Binder design review: a Streptomyces DUF317 domain-containing protein

The target is a DUF317 domain-containing protein from Streptomyces, and the sequence here may represent a single domain of it.

Target sequence: MSTTPGPHAPSPTGAPGGREWLTDCHCAEPVLHLLTEEGWSIVTDGGTNIHCTSPDGAVYVGFLPETVEAALYDTLWLVSVEDPHTGARWTQKFTAGTPAQAVAGFVAALIATPTRACPVCR

Starting design, a 72-residue minibinder: SSLEEAVEAVREYLRGEGYDLTKEEAKKVIERALERAQYNRERGGVLSPLARFLYAKFGVEVADEILEELLN

Predicted starting complex, target first:
């Protein structure tokens, strides 16, 4: 019996749990694939750091293995969001232990609901 | 030692960038920079600014020795 994997589904397998990706998957590829499909600007710097910017410029995603912050604080991923209309901003950091599929899921949520105000927080 | 010299040189270099590192923090930064430099050297890649600084100051052979010392 086989299962059909989705692009963001856990690995198809007969293995126990089927969610091995929760603690394993440490490359940038799942995030880069998502961002390429969504038309983001993707730029590498002089090393292996990768800087991604959303088409509207409001969201930055960095894969930053060659930074002081990665070396000292294990900040491998940085997500920065700035609303150009209000100037509101926030950041989220992920360590090397965070599966890239989880980072991709976080970013996908930002893409999926880009314009709705929260009806509760209003 | 070459490691001690590298630690102090990197602390001074990064102080100019706004970081005030301890000696142990500087060792971690050096280790990562030199590991990435070896990786990039093997692939024909470009070195980071810190790796270029270390290679320019110590030479590749001594920098590799510094990395070996940090990994022990």
């Amino acid at each position: 019996m086989s299962t059909t994997p989705g692009p963001h589904a856990p690995s198809p397998t007969g293995a126990p749990g089927g969610r091995e990706w929760l603690t394993d998957c440490h490359c940038a590829e799942p995030v880069l694939h998502l961002l390429t499909e969504e038309g983001w600007s993707i730029v590498t710097d002089g090393g292996t750091n990768i800087h991604c910017t959303s088409p509207d410029g409001a969201v930055y995603v960095g894969f930053l293995p060659e930074t002081v912050e990665a070396a000292l604080y294990d900040t491998l991923w940085l997500v920065s969001v700035e609303d150009p209309h209000t100037g509101a901003r926030w950041t989220q950091k992920f360590t090397a232990g965070t599966p890239a599929q989880a980072v991709a899921g976080f970013v996908a949520a930002l893409i999926a609901t880009p314009t709705r105000a929260c009806p509760v927080c209003r | 030692s070459s490691l001690e010299e590298a630690v102090e040189a990197v602390r001074e270099y990064l102080r100019g960038e706004g970081y005030d590192l301890t000696k142990e923090e500087a060792k971690k930064v050096i280790e990562r920079a030199l590991e990435r430099a070896q990786y990039n050297r093997e692939r024909g890649g470009v070195l980071s600014p810190l790796a270029r600084f270390l290679y320019a100051k110590f030479g590749v052979e001594v920098a590799d020795e510094i990395l070996e010392e940090l990994l022990n």

The site comprises a helical stretch of the target, Val68 to Tyr73, and two loop segments, Gly46 to Thr48 and Pro65 to Thr67. The starting binder meets it mainly through helix 2, with further contacts from helix 1 and the loop between them. All structures and effects on binding described here come from computation, not experiment. Each design is made from and compared with the baseline, the best design so far.

1. V29W is expected to make a much weaker binder. Val29, on binder helix 2, sits against target Ala71 and Leu72. With tryptophan there, the model finds no reliable binding arrangement. The indole ring is probably too large for a space that accommodates valine, and the starting design remains the baseline.

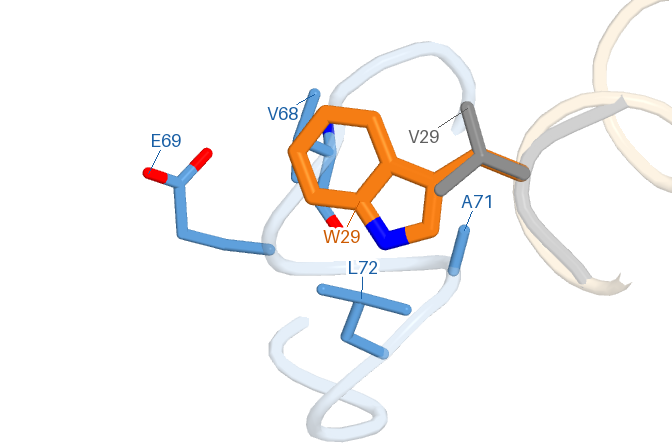
V29W laid onto the baseline pose near target Val68, Glu69, Ala71 and Leu72, with the old side chain gray, the new one orange and target residues blue. In every panel, a dashed line is a polar contact in that particular model; the text goes by what most predictions agree on, which may be fewer bonds.

2. With L21M, predicted affinity falls. Leu21, in the loop before binder helix 2, only grazes target Leu72, yet the methionine variant cannot be placed with confidence. So marginal a contact does not explain the loss. Leucine stays.

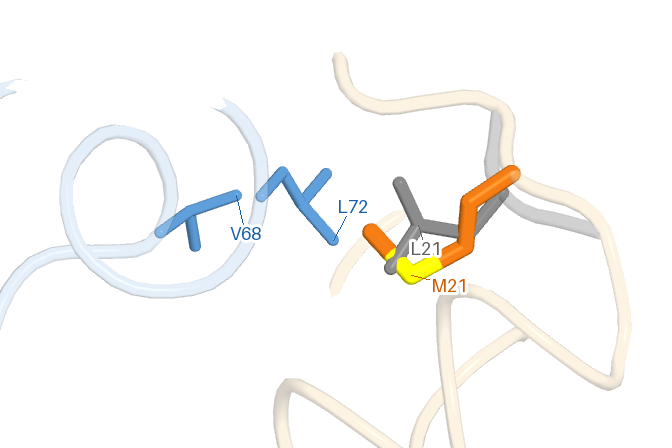
L21M overlaid on the baseline pose, with target Val68 and Leu72.

3. E25I/R36V/Y39F/N40V lowers predicted affinity sharply and is set aside. All four positions lie on binder helix 2. In the baseline, Glu25 rests on target Leu72, Arg36 forms a salt bridge with target Glu66, Asn40 skims target Thr48 and Glu66, and Tyr39 makes no lasting contact. The variant has no dependable pose. Putting hydrophobic groups beside an acidic loop may be costly, but the individual effects cannot be separated.

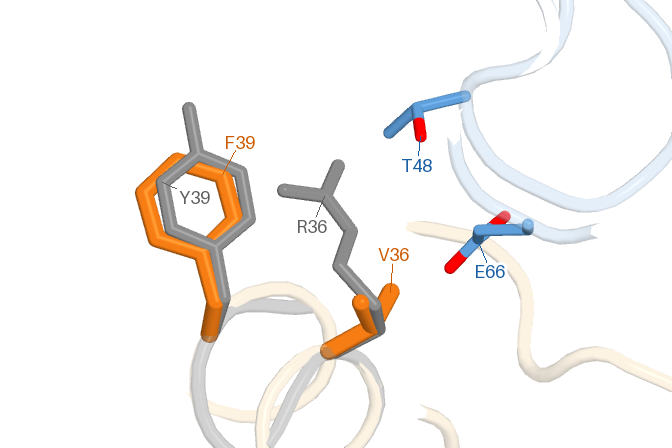
R36V and Y39F laid onto the baseline pose, with target Thr48 and Glu66.

4. V46P raises predicted affinity and gives a new baseline. Val46, in the loop after binder helix 2, only brushes target Gly46 and Gly47, whereas proline packs against target Gly47 and Thr48. Its compact ring plausibly suits the exposed backbone around a glycine, and it may also steady the binder loop.

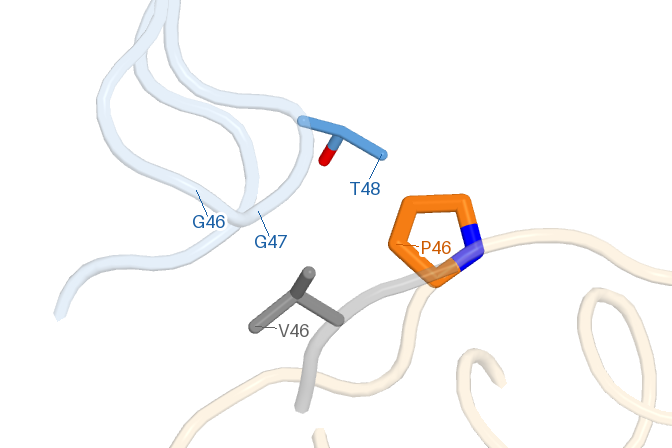
V46P beside target Gly46, Gly47 and Thr48.

5. The R32H design is expected to be a stronger binder and becomes the baseline. On binder helix 2, Arg32 hydrogen-bonds to the backbone of target Pro65 and lies against Pro65, Ala70 and Ala71. Histidine keeps the hydrogen bond and the alanine contacts, but not the packing on Pro65. It adds no contact, so the benefit may come from making the same bond with a shorter, less flexible side chain.

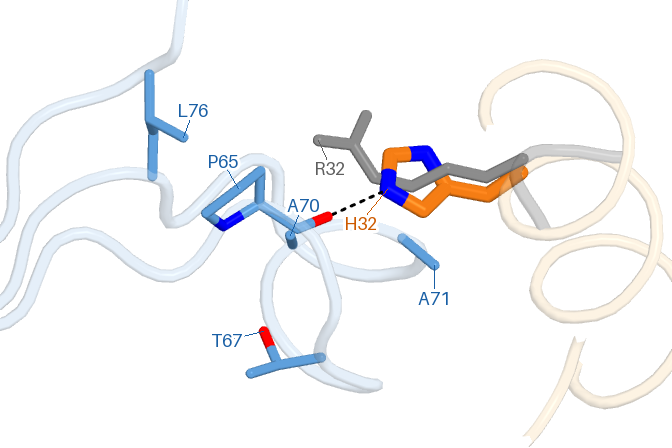
R32H among target Pro65, Thr67, Ala70, Ala71 and Leu76.

6. Predicted affinity falls steeply with H32L. Leucine still covers target Ala70 and Ala71, but its side chain cannot hydrogen-bond to the Pro65 backbone. A new bond from binder Arg52 to the backbone of target Gly46 does not compensate. This suggests that position 32 needs a hydrogen-bond donor as well as packing, and His32 is kept.

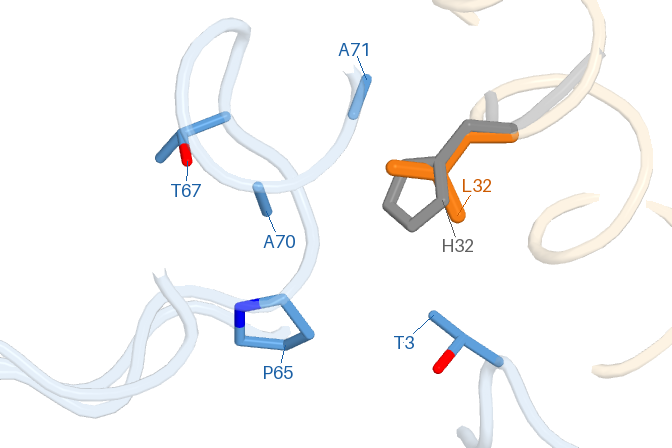
H32L near target Pro65, Thr67, Ala70 and Ala71, with the old binder laid onto the new pose.

7. F53P leaves predicted affinity about the same and is not adopted. Neither side chain at this position on binder helix 3 keeps contact with the target, although binder Leu50 now meets target Thr67. Proline often disrupts a helix, but no net cost shows here.

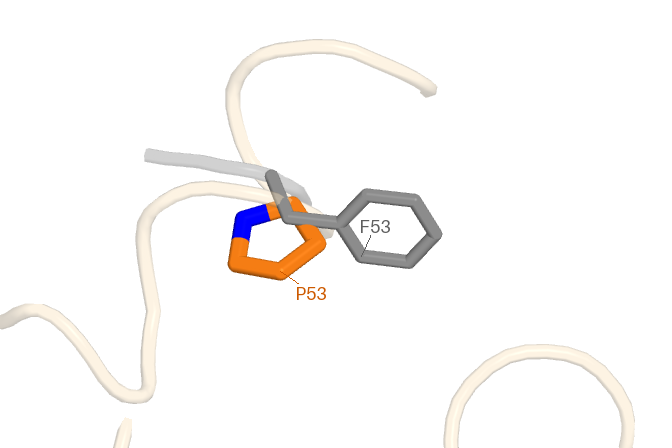
F53P, with no target residue near enough to be drawn.

8. E25S/K28Q/R36G/L47A is expected to be a far weaker binder, so the baseline stands. Beforehand, binder Glu25 and Lys28 lie against target Leu72, Arg36 packs against target Pro65 and pairs with Glu66, and binder Leu47 lightly touches target Gly46 and Gly47. No convincing pose emerges for the variant. Shorter side chains could give up much of this contact, and glycine could loosen helix 2, but no one substitution can be blamed.

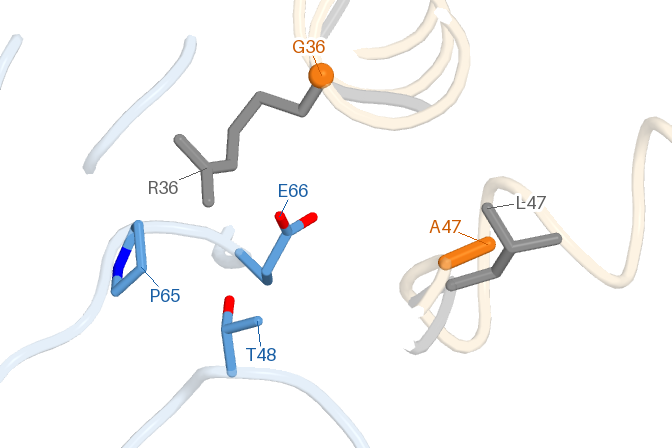
R36G and L47A overlaid on the baseline pose, with target Thr48, Pro65 and Glu66.

9. Y19I/L21V/R36F/L47V brings a large fall in predicted affinity and is dropped. In the binder's first loop, Ile19 still reaches target Val68 but lacks the packing and hydrogen bond that Tyr19 offers Glu69. Binder Phe36 keeps target Pro65 and loses Glu66, while the valines at 21 and 47 thin out already faint loop contacts. Losing partners for both target glutamates together is a plausible cause.

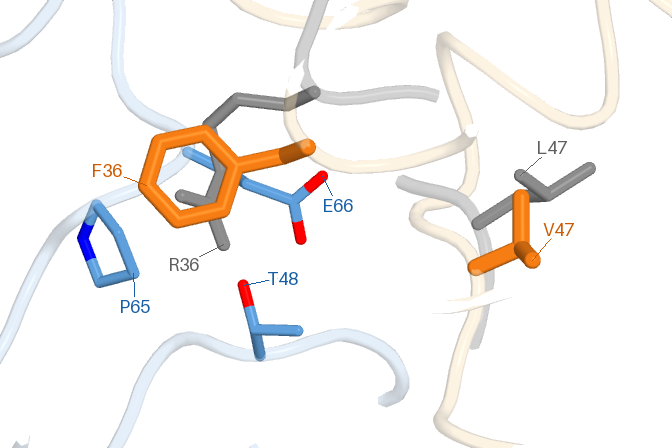
R36F and L47V, shown with target Thr48, Pro65 and Glu66.

10. K28M/R36K/N40Y/P46N is expected to be a weaker binder and is not carried forward. Binder Met28 preserves the contact with target Leu72, and Tyr40 settles against target Thr48. However, Lys36 touches target Glu66 without the salt bridge or the Pro65 contact, and Asn46 only skims the target loop that proline packs against. Either loss could contribute, and this design alone cannot distinguish them.

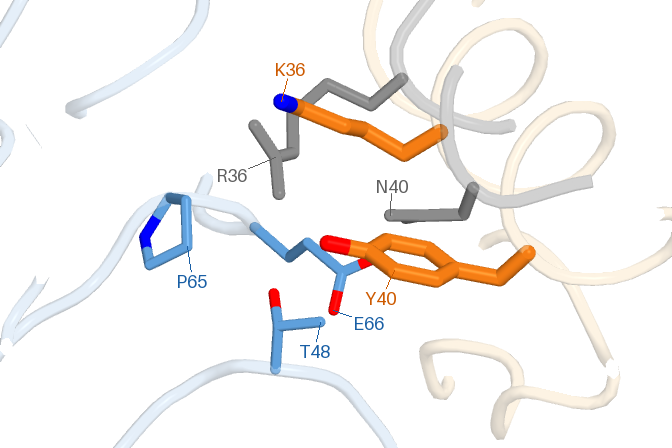
R36K and N40Y near target Thr48, Pro65 and Glu66.

11. Y19L on its own lowers predicted affinity. Like isoleucine in design 9, leucine retains target Val68 and loses Glu69. Tyrosine seems to suit this spot because its ring can cover the valine while its hydroxyl reaches the carboxylate. The baseline keeps Tyr19.

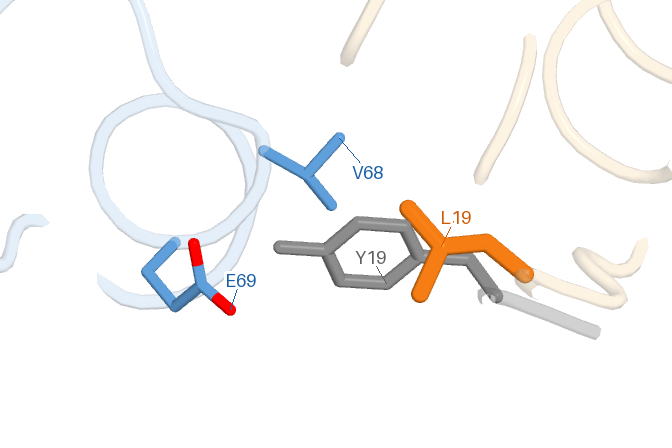
Y19L beside target Val68 and Glu69.

12. With E25R/P46L/S48G/R52K, predicted affinity is essentially unchanged, and the baseline stays. Binder Arg25 lies against target Leu72 as glutamate does, suggesting that this contact depends more on the carbon chain than on charge. In the binder loop, Leu46 has a looser hold on target Gly47 and Thr48, as does Gly48 on target Glu66. Binder Lys52 gives up a faint contact with target Gly46. These changes may be minor or may offset one another.

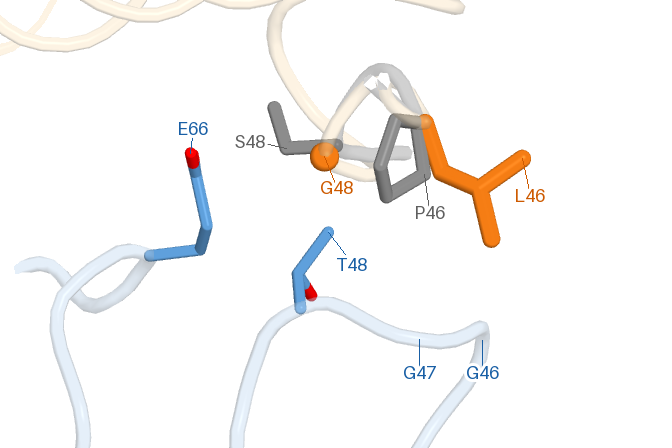
P46L and S48G with target Gly46, Gly47, Thr48 and Glu66.

13. Predicted affinity rises with G16A/A33M/R41M/G45L, and all four substitutions enter the baseline. None of the replaced residues has a stable target contact. Now Met33 reaches from binder helix 2 to target Glu66 and Thr67, and Leu45 in the following loop rests on target Thr48. Binder Ala16 and Met41 remain off the interface. The added packing is the likeliest explanation, though alanine could also stabilize helix 1 and no substitution is tested alone.

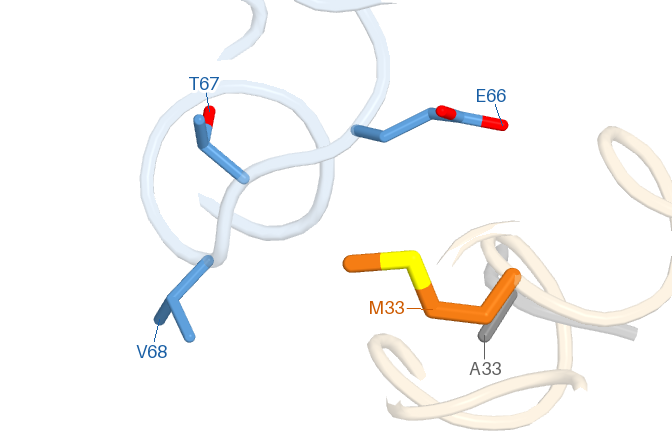
A33M beside target Glu66, Thr67 and Val68.

14. L14W/K28V/R36H/P46Y is expected to bind much more weakly and is set aside. Trp14, on binder helix 1, keeps the contact with target Val68, and Val28 keeps target Leu72. Binder Arg36, which in this baseline also hydrogen-bonds to target Thr48, gives way to a histidine that only packs against Glu66. Binder Tyr46 meets target Gly46 instead of Gly47 and Thr48, and the unchanged Val29 loses target Ala71. The cost may be spread across the interface.

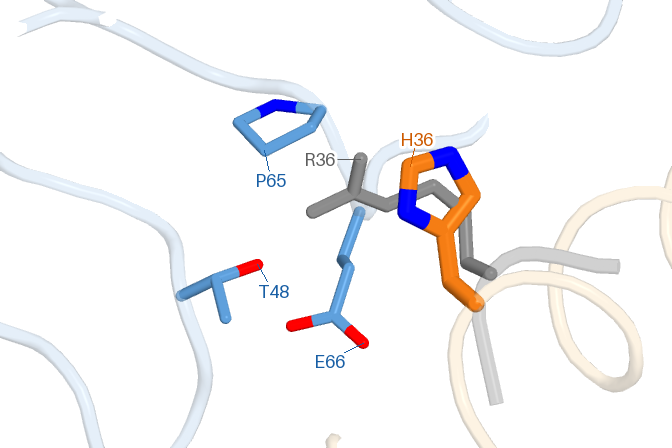
R36H with target Thr48, Pro65 and Glu66.

15. Y19R/K28V/H32F/P46T sends predicted affinity far down, leaving the baseline in place. Binder Arg19 keeps target Val68 and forms a salt bridge with Glu69, Val28 still meets target Leu72, and Thr46 trades packing for a hydrogen bond to the backbone of target Gly47. Binder Phe32 covers the target alanines but loses the bond to Pro65, echoing H32L. Binder Val29 again loses target Ala71, as in the other design containing K28V. Both losses are plausible causes, and neither is isolated here.

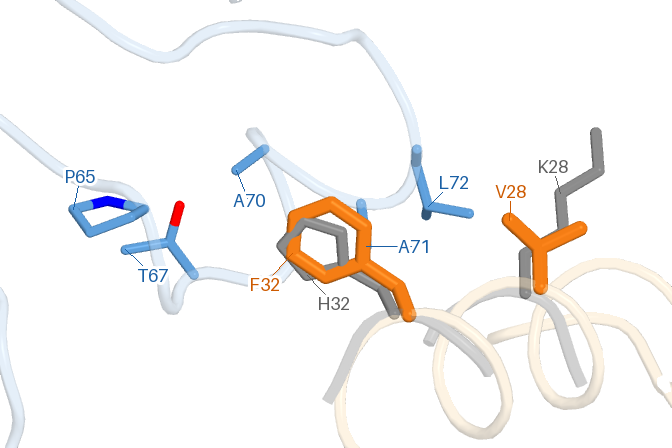
H32F and K28V near target Pro65, Thr67, Ala70, Ala71 and Leu72.

16. R36K alone makes no appreciable difference to predicted affinity, and arginine is retained. Lysine lies against target Glu66 but lacks the salt bridge, the Pro65 packing and the hydrogen bond to Thr48. Those particular contacts therefore look dispensable, at least when a long, positive side chain remains. This also hints that the fall in design 10 involves its other substitutions, although the baseline differs.

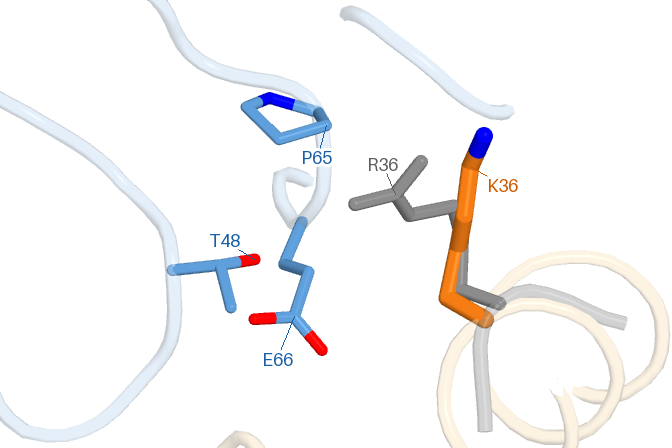
R36K beside target Thr48, Pro65 and Glu66.

The best overall is design 13, which carries G16A/R32H/A33M/R41M/G45L/V46P relative to the start. It is expected to be a much stronger binder than the starting design, and its interface is modelled with confidence.

Final sequence: SSLEEAVEAVREYLRAEGYDLTKEEAKKVIEHMLERAQYNMERGLPLSPLARFLYAKFGVEVADEILEELLN

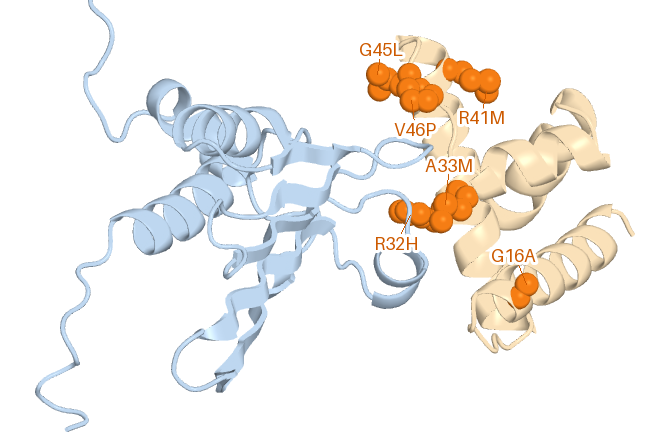
The whole final complex, with the target pale blue, the binder pale orange and side chains that differ from the start as orange spheres.

For this target, the predictions favor a side chain at binder position 32 that donates a hydrogen bond to the backbone of target Pro65 while covering Ala70 and Ala71. Histidine does better than arginine and far better than leucine. Along the target helix, they favor binder Tyr19 for reaching both Val68 and Glu69, and a small hydrophobic residue such as valine at position 29 against target Ala71 and Leu72. Binder Leu14, Glu25 and Lys28 complete the packing there.

At the target loops, the predictions favor arginine or lysine at binder position 36 beside target Glu66, proline at position 46 against target Gly47 and Thr48, and the group of substitutions that adds hydrophobic bulk at 33 and 45. In the final model, binder Asn40 and Ser48 also engage target Glu66, and binder Arg52 bonds to the backbone of target Gly46. The predictions argue against tryptophan at binder position 29, methionine at 21 and purely hydrophobic residues at 19 or 32. Residues other than arginine or lysine at 36 also warrant caution, though that evidence comes only from designs with several substitutions.